Engineer: The target is a DUF1652 domain-containing protein from Pseudomonas, possibly a single domain of it: MEIPYPLFKELVEDEFQGMSCHCALNQDRTATLAFRLNDPKRTAYEIPAIDFASASYWDLSLLIIDLRNHLEAVEAHASLRLSA

The starting antibody Fv is: VH: DVQLQESGPSLVKPSQTLSLTCSVTGDSILKGAWSWIRKFPGNRLEYMGYVFYGDIIDYNPSLKSRISITRDTSKNQYYLDLNSVTTEDTATYYCANAAGLYWGQGTLVTVSA VL: DIVLTQSPATLSVTPGNSVSLSCRASQSISNRLHWYQQKSHESPRLLIKYASQSMSGIPSRFSGSGSGTDFTLSINSVETEDFGMYFCQQTKTNDLTFGGGTKLEIK

The two are predicted to dock like this:
């Protein structure tokens, strides 16, 4: 069973609401996620080409965990630059 | 850390409903995917079903006529009901997150007259 | 339905020797194959995700390989703590099929 785009969009935008996540559907049926960082030199951060449609719910659960960890690392790096 | 714990009866009679509770601490069941898995006496594992984000539920087709998985987000618990059990349903029942990272300890349920 | 066939059903090994455990899928599942270990009186533990990606904290003697239909879990220089059940699981579809398991036991 394929994951419908509206479901994927709702899940990721709600999960990352605190980072102003916006999910957009690409023409090749992948998704791009855009986030707003705490870095005045970068007003957006993008993760392109997410293949949500072929994911099982198991895959999607792990993807969300991996995304959270990655974004936390990115924000930590941006905060260090702001403090300098 | 995330912890899962199964609770419920250890003995159920044939034709009755097996009802189990999974209590989750350290994470909210509103997000993610939460599953029931059982291990038969011959060491075979079977995915029974799961609830995924909100109320999306997917069941193993072999169980679809007899299984119900529900949740209570205020208690951070989700539940298994398996109707019309037979001795073939004797197994150790686990709750786990769907990514397979966190498992309960398992509870043995014996179905016998 | 995707069927995962694990072989052998039981594998007897002397500690220090190396072994390979097989999992074969009835149709291609690309890399969506995961390996679990379950020791006596414990819950399953995820060892390898996506055929070859070791989970954090897993000893380096465990490795996975394969794609498509044929997958292998290798254990180099088996330790006494490694004895137990090993399961593969596919996640290409939402029925999340498990293999029948391989029991690794002391020879």
């Amino acid at each position: 069973m394929e994951i419908p785009y509206p479901l994927f969009k709702e899940l990721v935008e709600d999960e990352f609401q605190g980072m102003s996540c916006h999910c957009a559907l690409n023409q090749d049926r992948t998704a791009t996620l855009a986030f707003r960082l705490n870095d005045p030199k970068r007003t957006a951060y993008e993760i392109p080409a997410i293949d949500f449609a072929s994911a099982s719910y198991w895959d999607l659960s792990l993807l969300i965990i991996d995304l959270r960890n990655h974004l936390e690392a990115v924000e930590a790096h941006a905060s260090l630059r702001l403090s300098a | 850390d995330v912890q899962l714990q199964e609770s419920g009866p250890s003995l159920v009679k044939p034709s009755q409903t097996l009802s189990l509770t999974c209590s989750v601490t350290g994470d909210s069941i509103l997000k993610g995917a939460w599953s029931w898995i059982r291990k038969f006496p011959g060491n075979r594992l079977e995915y029974m079903g799961y609830v995924f984000y909100g109320d999306i539920i997917d069941y193993n087709p072999s169980l679809k006529s007899r299984i119900s998985i529900t949740r209570d987000t205020s208690k951070n618990q989700y539940y298994l009901d398996l109707n019309s059990v037979t001795t073939e349903d004797t197994a150790t029942y686990y709750c786990a997150n769907a990514a397979g990272l966190y498992w309960g300890q398992g509870t043995l349920v014996t179905v016998s007259a | 339905d995707i069927v995962l066939t694990q072989s052998p059903a039981t594998l007897s090994v002397t500690p220090g020797n190396s072994v390979s455990l097989s999992c074969r899928a009835s149709q291609s599942i690309s890399n969506r194959l995961h390996w679990y270990q379950q020791k006596s009186h414990e819950s399953p533990r995820l060892l390898i995700k996506y055929a070859s990606q070791s989970m954090s904290g897993i000893p380096s003697r465990f490795s996975g390989s394969g794609s498509g239909t044929d997958f292998t879990l290798s254990i180099n220089s088996v330790e006494t703590e490694d004895f137990g059940m090993y399961f593969c699981q596919q996640t290409k579809t939402n029925d999340l099929t498990f293999g029948g398991g391989t029991k690794l036991e002391i020879k």

How does it sit?

Analyst: Every structure and binding effect here is predicted, not measured. H: and L: mark the antibody's heavy and light chains, each numbered sequentially; unprefixed residues are the target's.

The site is mostly helical. Trp58 lies among L:His34, L:Leu46, L:Tyr50, L:Thr91 and L:Leu96, while H:Tyr50, H:Phe52 and H:Ile56 cover Tyr57. Salt bridges join H:Lys31 to Glu15, L:Arg32 to Asp59 and L:Lys49 to Asp66.

Engineer: What does H:Lys31→Arg + L:His34→Arg do, in CDR-H1 and CDR-L1?

Analyst: It comes out far behind in the prediction, with no reliable pose. H:Lys31 pairs with Glu15, and L:His34 rests against Trp58. A long, charged arginine may fit poorly beside that ring, but this variant cannot separate the substitutions.

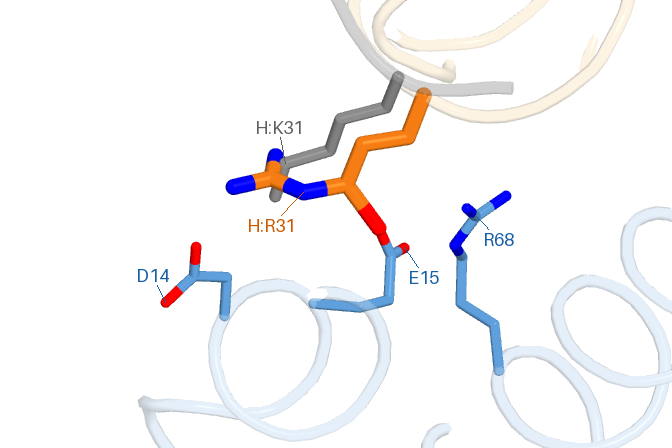
H:Lys31→Arg near Asp14, Glu15 and Arg68, with the old side chain gray, the new one orange and target residues blue. Each close-up shows one of several predicted models, with close polar atoms joined by dashes; the text goes by what most predictions agree on, which may be fewer bonds.

Engineer: And H:Tyr53→Ile + L:Asn94→Ile, in CDR-H2 and CDR-L3?

Analyst: The modelled interaction gets weaker, and the placement is uncertain. H:Tyr53 normally touches Leu11 and Ile64, and L:Asn94 hydrogen-bonds to the Tyr57 backbone. Isoleucine supplies neither the ring nor the amide, so either loss could matter.

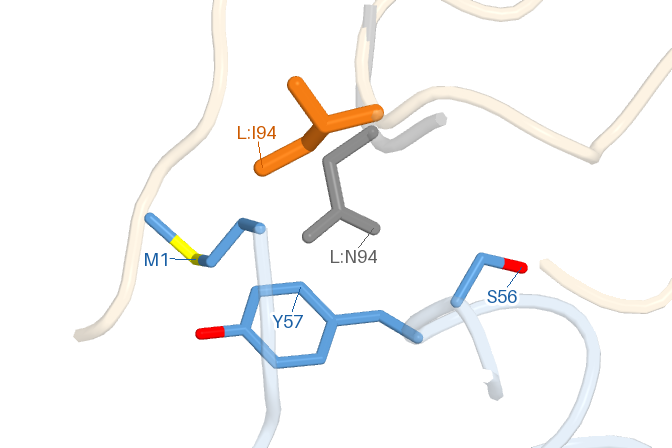
L:Asn94→Ile beside Ser56 and Tyr57.

Engineer: What about L:Lys92→Arg in CDR-L3?

Analyst: The prediction stays about level. Lysine only grazes Ser54 and Ser56. Arginine hydrogen-bonds to the Ser54 backbone, but L:Tyr50 loses contact with Trp58, perhaps cancelling the gain.

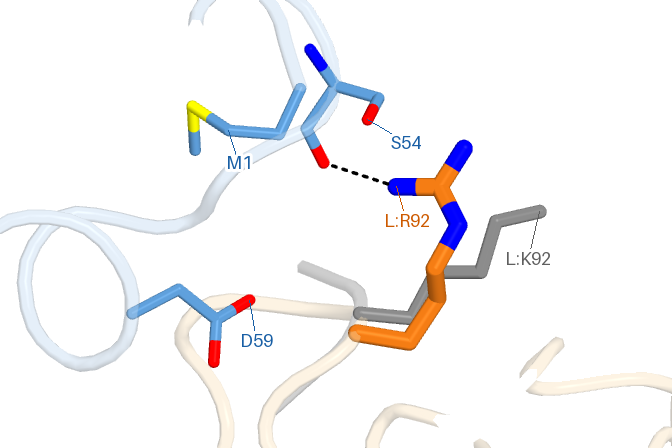
L:Lys92→Arg near Ser54 and Asp59.

Engineer: Suppose H:Lys31→Arg is made alone?

Analyst: Predicted binding is essentially unchanged. Arginine lies against Glu15 without the lysine's salt bridge, and the nearby like charge of Arg68 no longer features. This points to L:His34→Arg as the likely trouble in the earlier pair.

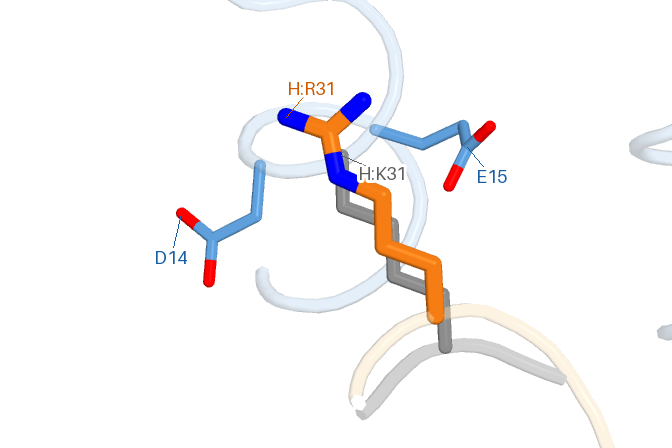
H:Lys31→Arg beside Asp14 and Glu15.

Engineer: How does H:Gly100→Lys fare in CDR-H3?

Analyst: It falls behind in the prediction. Glycine just brushes Trp58, and with lysine no dependable pose emerges. There may be too little room for a long, charged side chain.

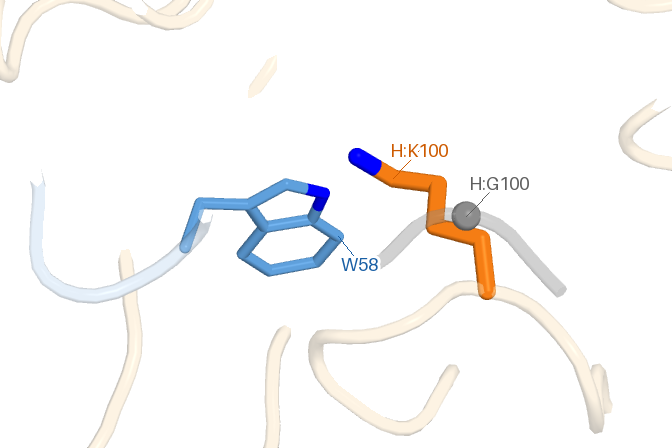
H:Gly100→Lys next to Trp58.

Engineer: And L:Arg32→Phe + L:Tyr50→Phe, in CDR-L1 and CDR-L2?

Analyst: This variant has a weaker modelled interaction and an unsettled pose. L:Arg32 bonds to Ser54 and Asp59, and L:Tyr50 also hydrogen-bonds to Asp59. Phenylalanines can do neither, which may leave that carboxylate short of partners.

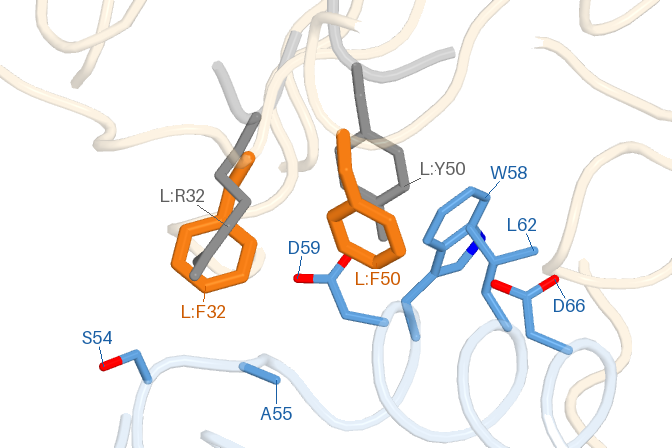
L:Arg32→Phe + L:Tyr50→Phe around Ser54, Trp58 and Asp59.

Engineer: What happens with L:Arg32→Gly?

Analyst: It roughly ties with the starting design in the prediction. The bonds to Ser54 and Asp59 vanish, and H:Tyr53 leaves Ile64, so the contacts don't explain the tie. The arginine looks dispensable, suggesting the phenylalanine pair suffers from the new ring at L:32 or the missing hydroxyl at L:50.

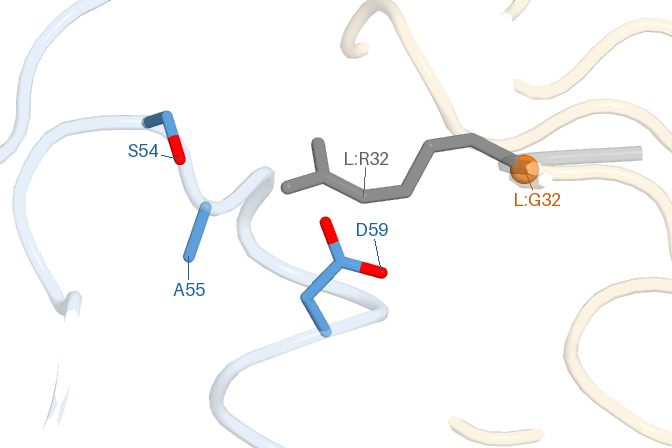
L:Arg32→Gly near Ser54 and Asp59.

Engineer: What of H:Ala99→Tyr in CDR-H3?

Analyst: Modelled binding weakens. Alanine's methyl sits against Leu62, whereas the tyrosine variant cannot be placed with confidence. The ring is probably too bulky there.

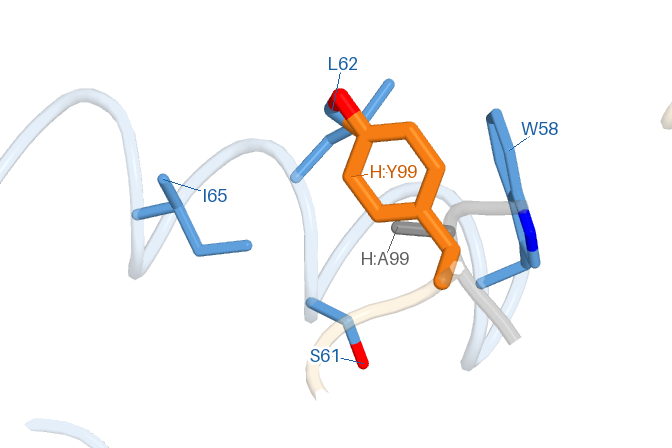
H:Ala99→Tyr among Trp58, Ser61, Leu62 and Ile65.

Engineer: And L:Thr93→Gln + L:Asn94→Ala, both in CDR-L3?

Analyst: The pair comes out behind in the prediction, without a trustworthy pose. L:Thr93 hardly reaches Ser56, while L:Asn94 contacts Ser56 and bonds to the Tyr57 backbone. Both variants replacing this asparagine lose ground, hinting that its amide matters, though neither isolates it.

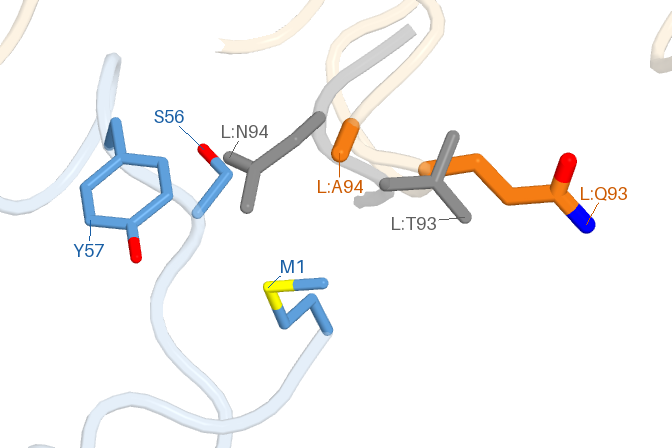
L:Thr93→Gln + L:Asn94→Ala near Ser56 and Tyr57.

Engineer: What does the framework substitution L:Lys49→Tyr do?

Analyst: It makes little predicted difference. The Asp66 salt bridge gives way to hydrogen bonds with Asp66 and Asn69 and contact with Leu62. The pose shifts: H:Lys31 swaps Glu15 for Asp14, H:Tyr47 reaches Trp58, and H:Phe52 leaves Leu11. Gains and losses seem to balance, and the starting design remains the working design.

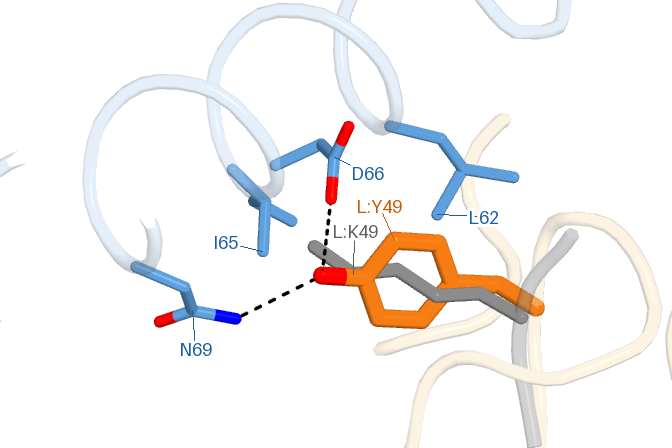
L:Lys49→Tyr near Leu62, Asp66 and Asn69, with the old binder laid onto the new pose.

Engineer: How about H:Gly32→Leu in CDR-H1?

Analyst: The modelled interaction gets stronger, and this becomes the working design. Glycine only skims Ser61; leucine nestles against Ser61, Ile64 and Ile65, plausibly covering an underused hydrophobic patch. H:Asp27 also gains a salt bridge to Arg68, and H:Tyr53 trades Ile64 for a hydrogen bond to Glu10. H:Phe52 loses Leu11, and L:Tyr50 loses Trp58.

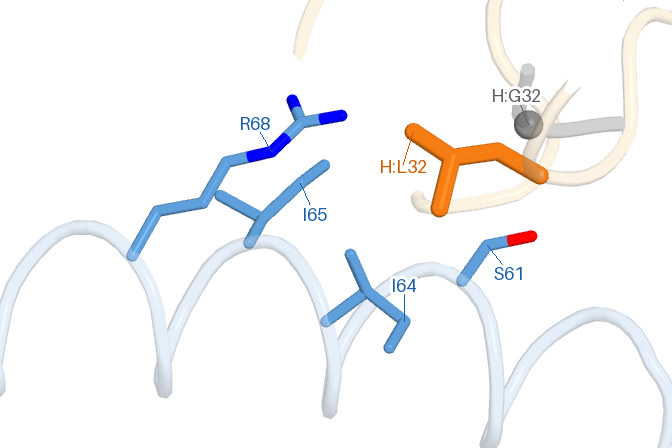
H:Gly32→Leu beside Ser61, Ile64 and Ile65.

Engineer: On that background, what does H:Lys31→Arg + H:Gly54→Lys give?

Analyst: It comes out ahead in the prediction, and both substitutions carry forward. In CDR-H2, H:Lys54 forms a salt bridge to Glu10 where glycine had no lasting contact. H:Arg31 keeps the Glu15 bridge and touches Leu11, but gives up the lysine's bonds to Asp14. H:Tyr53 moves its hydrogen bond from Glu10 to Asp14. Added positive charge plausibly suits this acidic helix, though H:Gly54→Lys is never seen alone.

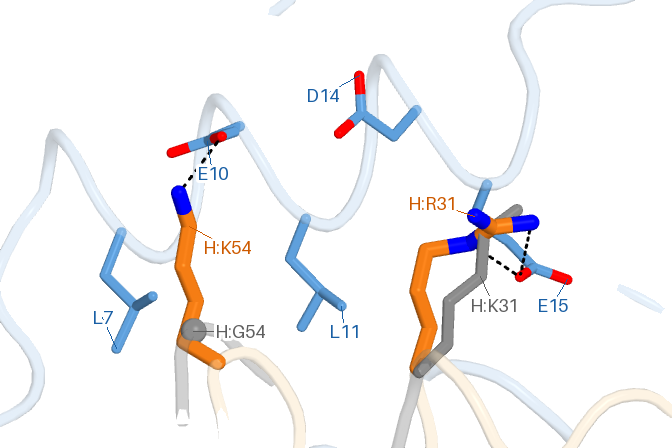
H:Lys31→Arg + H:Gly54→Lys along Glu10, Leu11, Asp14 and Glu15.

Engineer: And H:Phe52→Pro in CDR-H2?

Analyst: The predicted interaction is weaker than the working design's. Phenylalanine covers Tyr57 and Leu60, while proline holds no steady contact. H:Leu32 and H:Ala33 also lose Ser61. New contacts with Trp58 apparently cannot compensate for the missing ring and a possibly distorted loop.

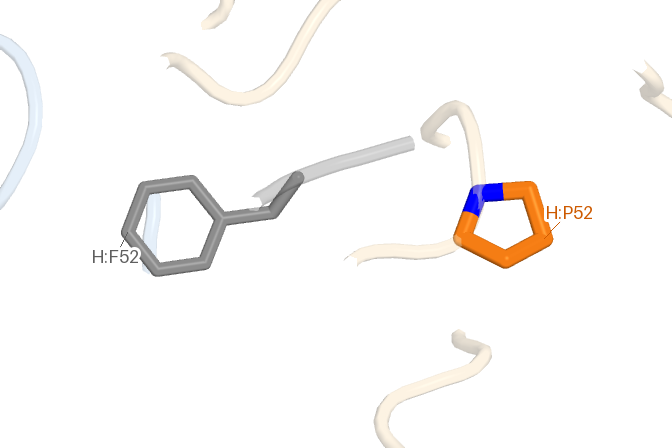
H:Phe52→Pro, with the old binder laid onto the new pose.

Engineer: What about H:Asp27→Arg + H:Tyr50→Phe, in CDR-H1 and CDR-H2?

Analyst: The prediction hardly moves, so neither is kept. H:Arg27 bridges to Glu15 instead of Arg68, which is now a like-charged neighbour. H:Phe50 still touches Tyr57, suggesting the ring suffices. H:Tyr53 regains its bond to Glu10, while light-chain hydrogen bonds to Ser54 and Asp59 drop out.

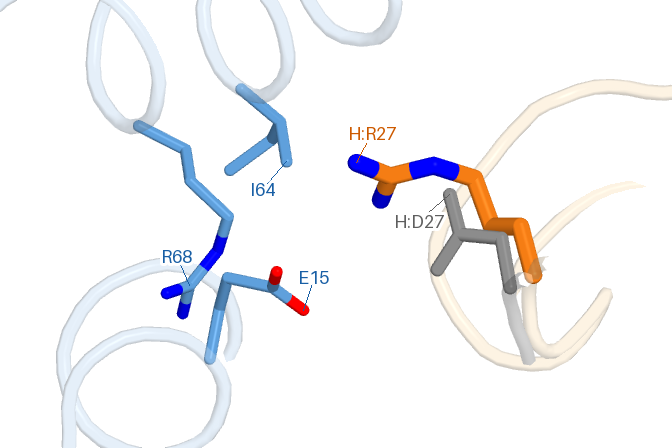
H:Asp27→Arg near Glu15 and Arg68.

Engineer: And L:Thr93→Ser?

Analyst: Modelled binding holds about steady. Threonine has no consistent target contact here, and serine merely brushes Ser56, so this position seems peripheral.

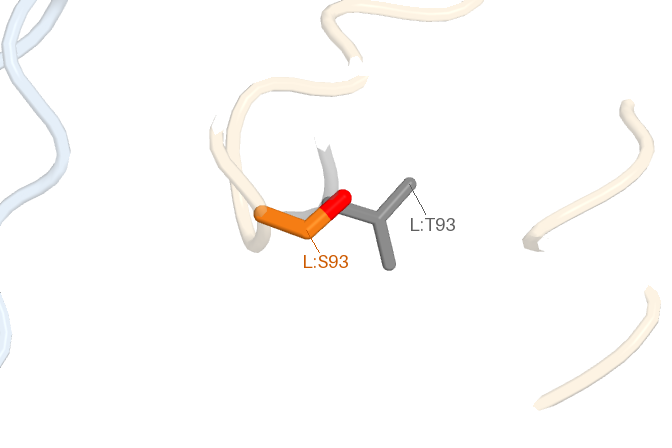
A close-up of L:Thr93→Ser.

Engineer: What does H:Ala33→Leu do in CDR-H1?

Analyst: It strengthens the modelled interaction and joins the working design. The backbone hydrogen bond to Ser61 survives, and the longer side chain reaches Tyr57. It probably adds nonpolar burial without sacrificing a contact.

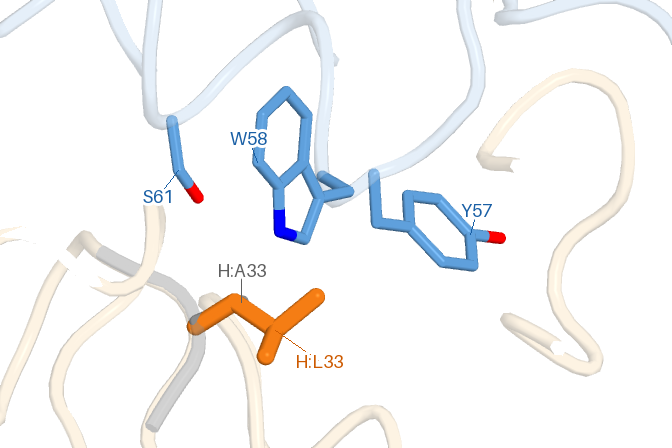
H:Ala33→Leu near Tyr57, Trp58 and Ser61.

Engineer: And H:Ala99→Leu?

Analyst: That variant comes out behind in the prediction. Leucine touches Ile65 as well as Leu62, but H:Leu101 loses Ile65 and L:Arg32 loses its hydrogen bonds to Ser54. Together with the tyrosine result, this suggests extra bulk here disturbs the surrounding fit.

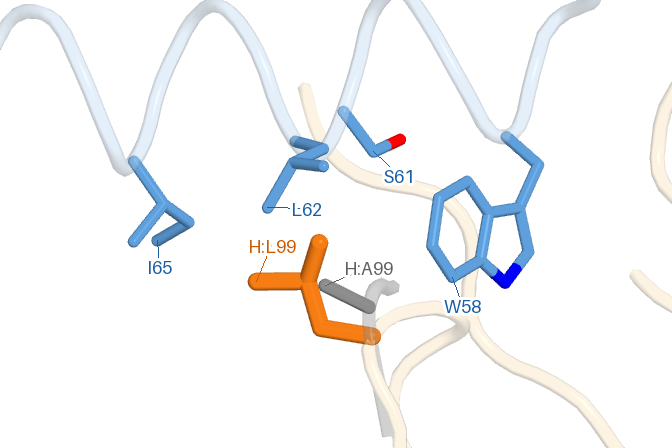
H:Ala99→Leu beside Leu62 and Ile65.

Engineer: Which design is best overall?

Analyst: The one carrying H:Lys31→Arg + H:Gly32→Leu + H:Ala33→Leu + H:Gly54→Lys. It comes out far ahead of the start in the prediction, with moderate confidence in its interface. Its sequence is: VH: DVQLQESGPSLVKPSQTLSLTCSVTGDSILRLLWSWIRKFPGNRLEYMGYVFYKDIIDYNPSLKSRISITRDTSKNQYYLDLNSVTTEDTATYYCANAAGLYWGQGTLVTVSA VL: DIVLTQSPATLSVTPGNSVSLSCRASQSISNRLHWYQQKSHESPRLLIKYASQSMSGIPSRFSGSGSGTDFTLSINSVETEDFGMYFCQQTKTNDLTFGGGTKLEIK

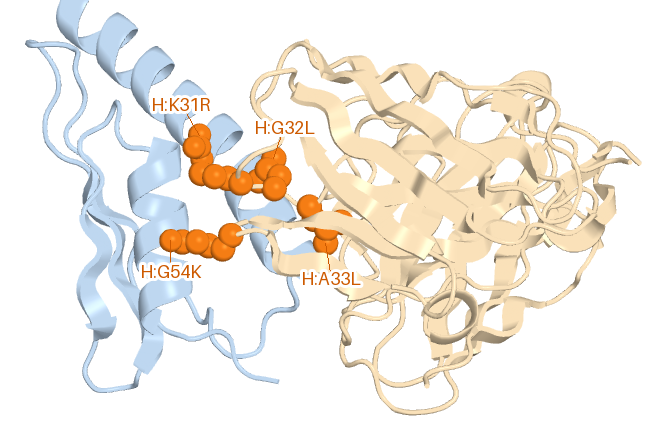
The whole final complex, with the target pale blue, the binder pale orange and side chains that differ from the start as orange spheres.

Engineer: So what does this target want from a binder?

Analyst: The predictions favor hydrophobic coverage of the helix from Tyr57 to Ile65: leucines at H:32 and H:33, with aromatic rings at H:50 and H:52. Along the acidic stretch of Glu10, Asp14 and Glu15, they favor basic side chains at H:31 and H:54 as a pair, with H:Tyr53 between them.

They also favor keeping L:His34 against Trp58 and, less certainly, the polar groups of L:Tyr50 and L:Asn94, which bond to Asp59 and the Tyr57 backbone. L:32, L:49, L:92 and L:93 each tolerate a change without predicted gain. The things to avoid are proline at H:52, bulk at H:99, and long positive side chains beside Trp58, at H:100 and probably L:34.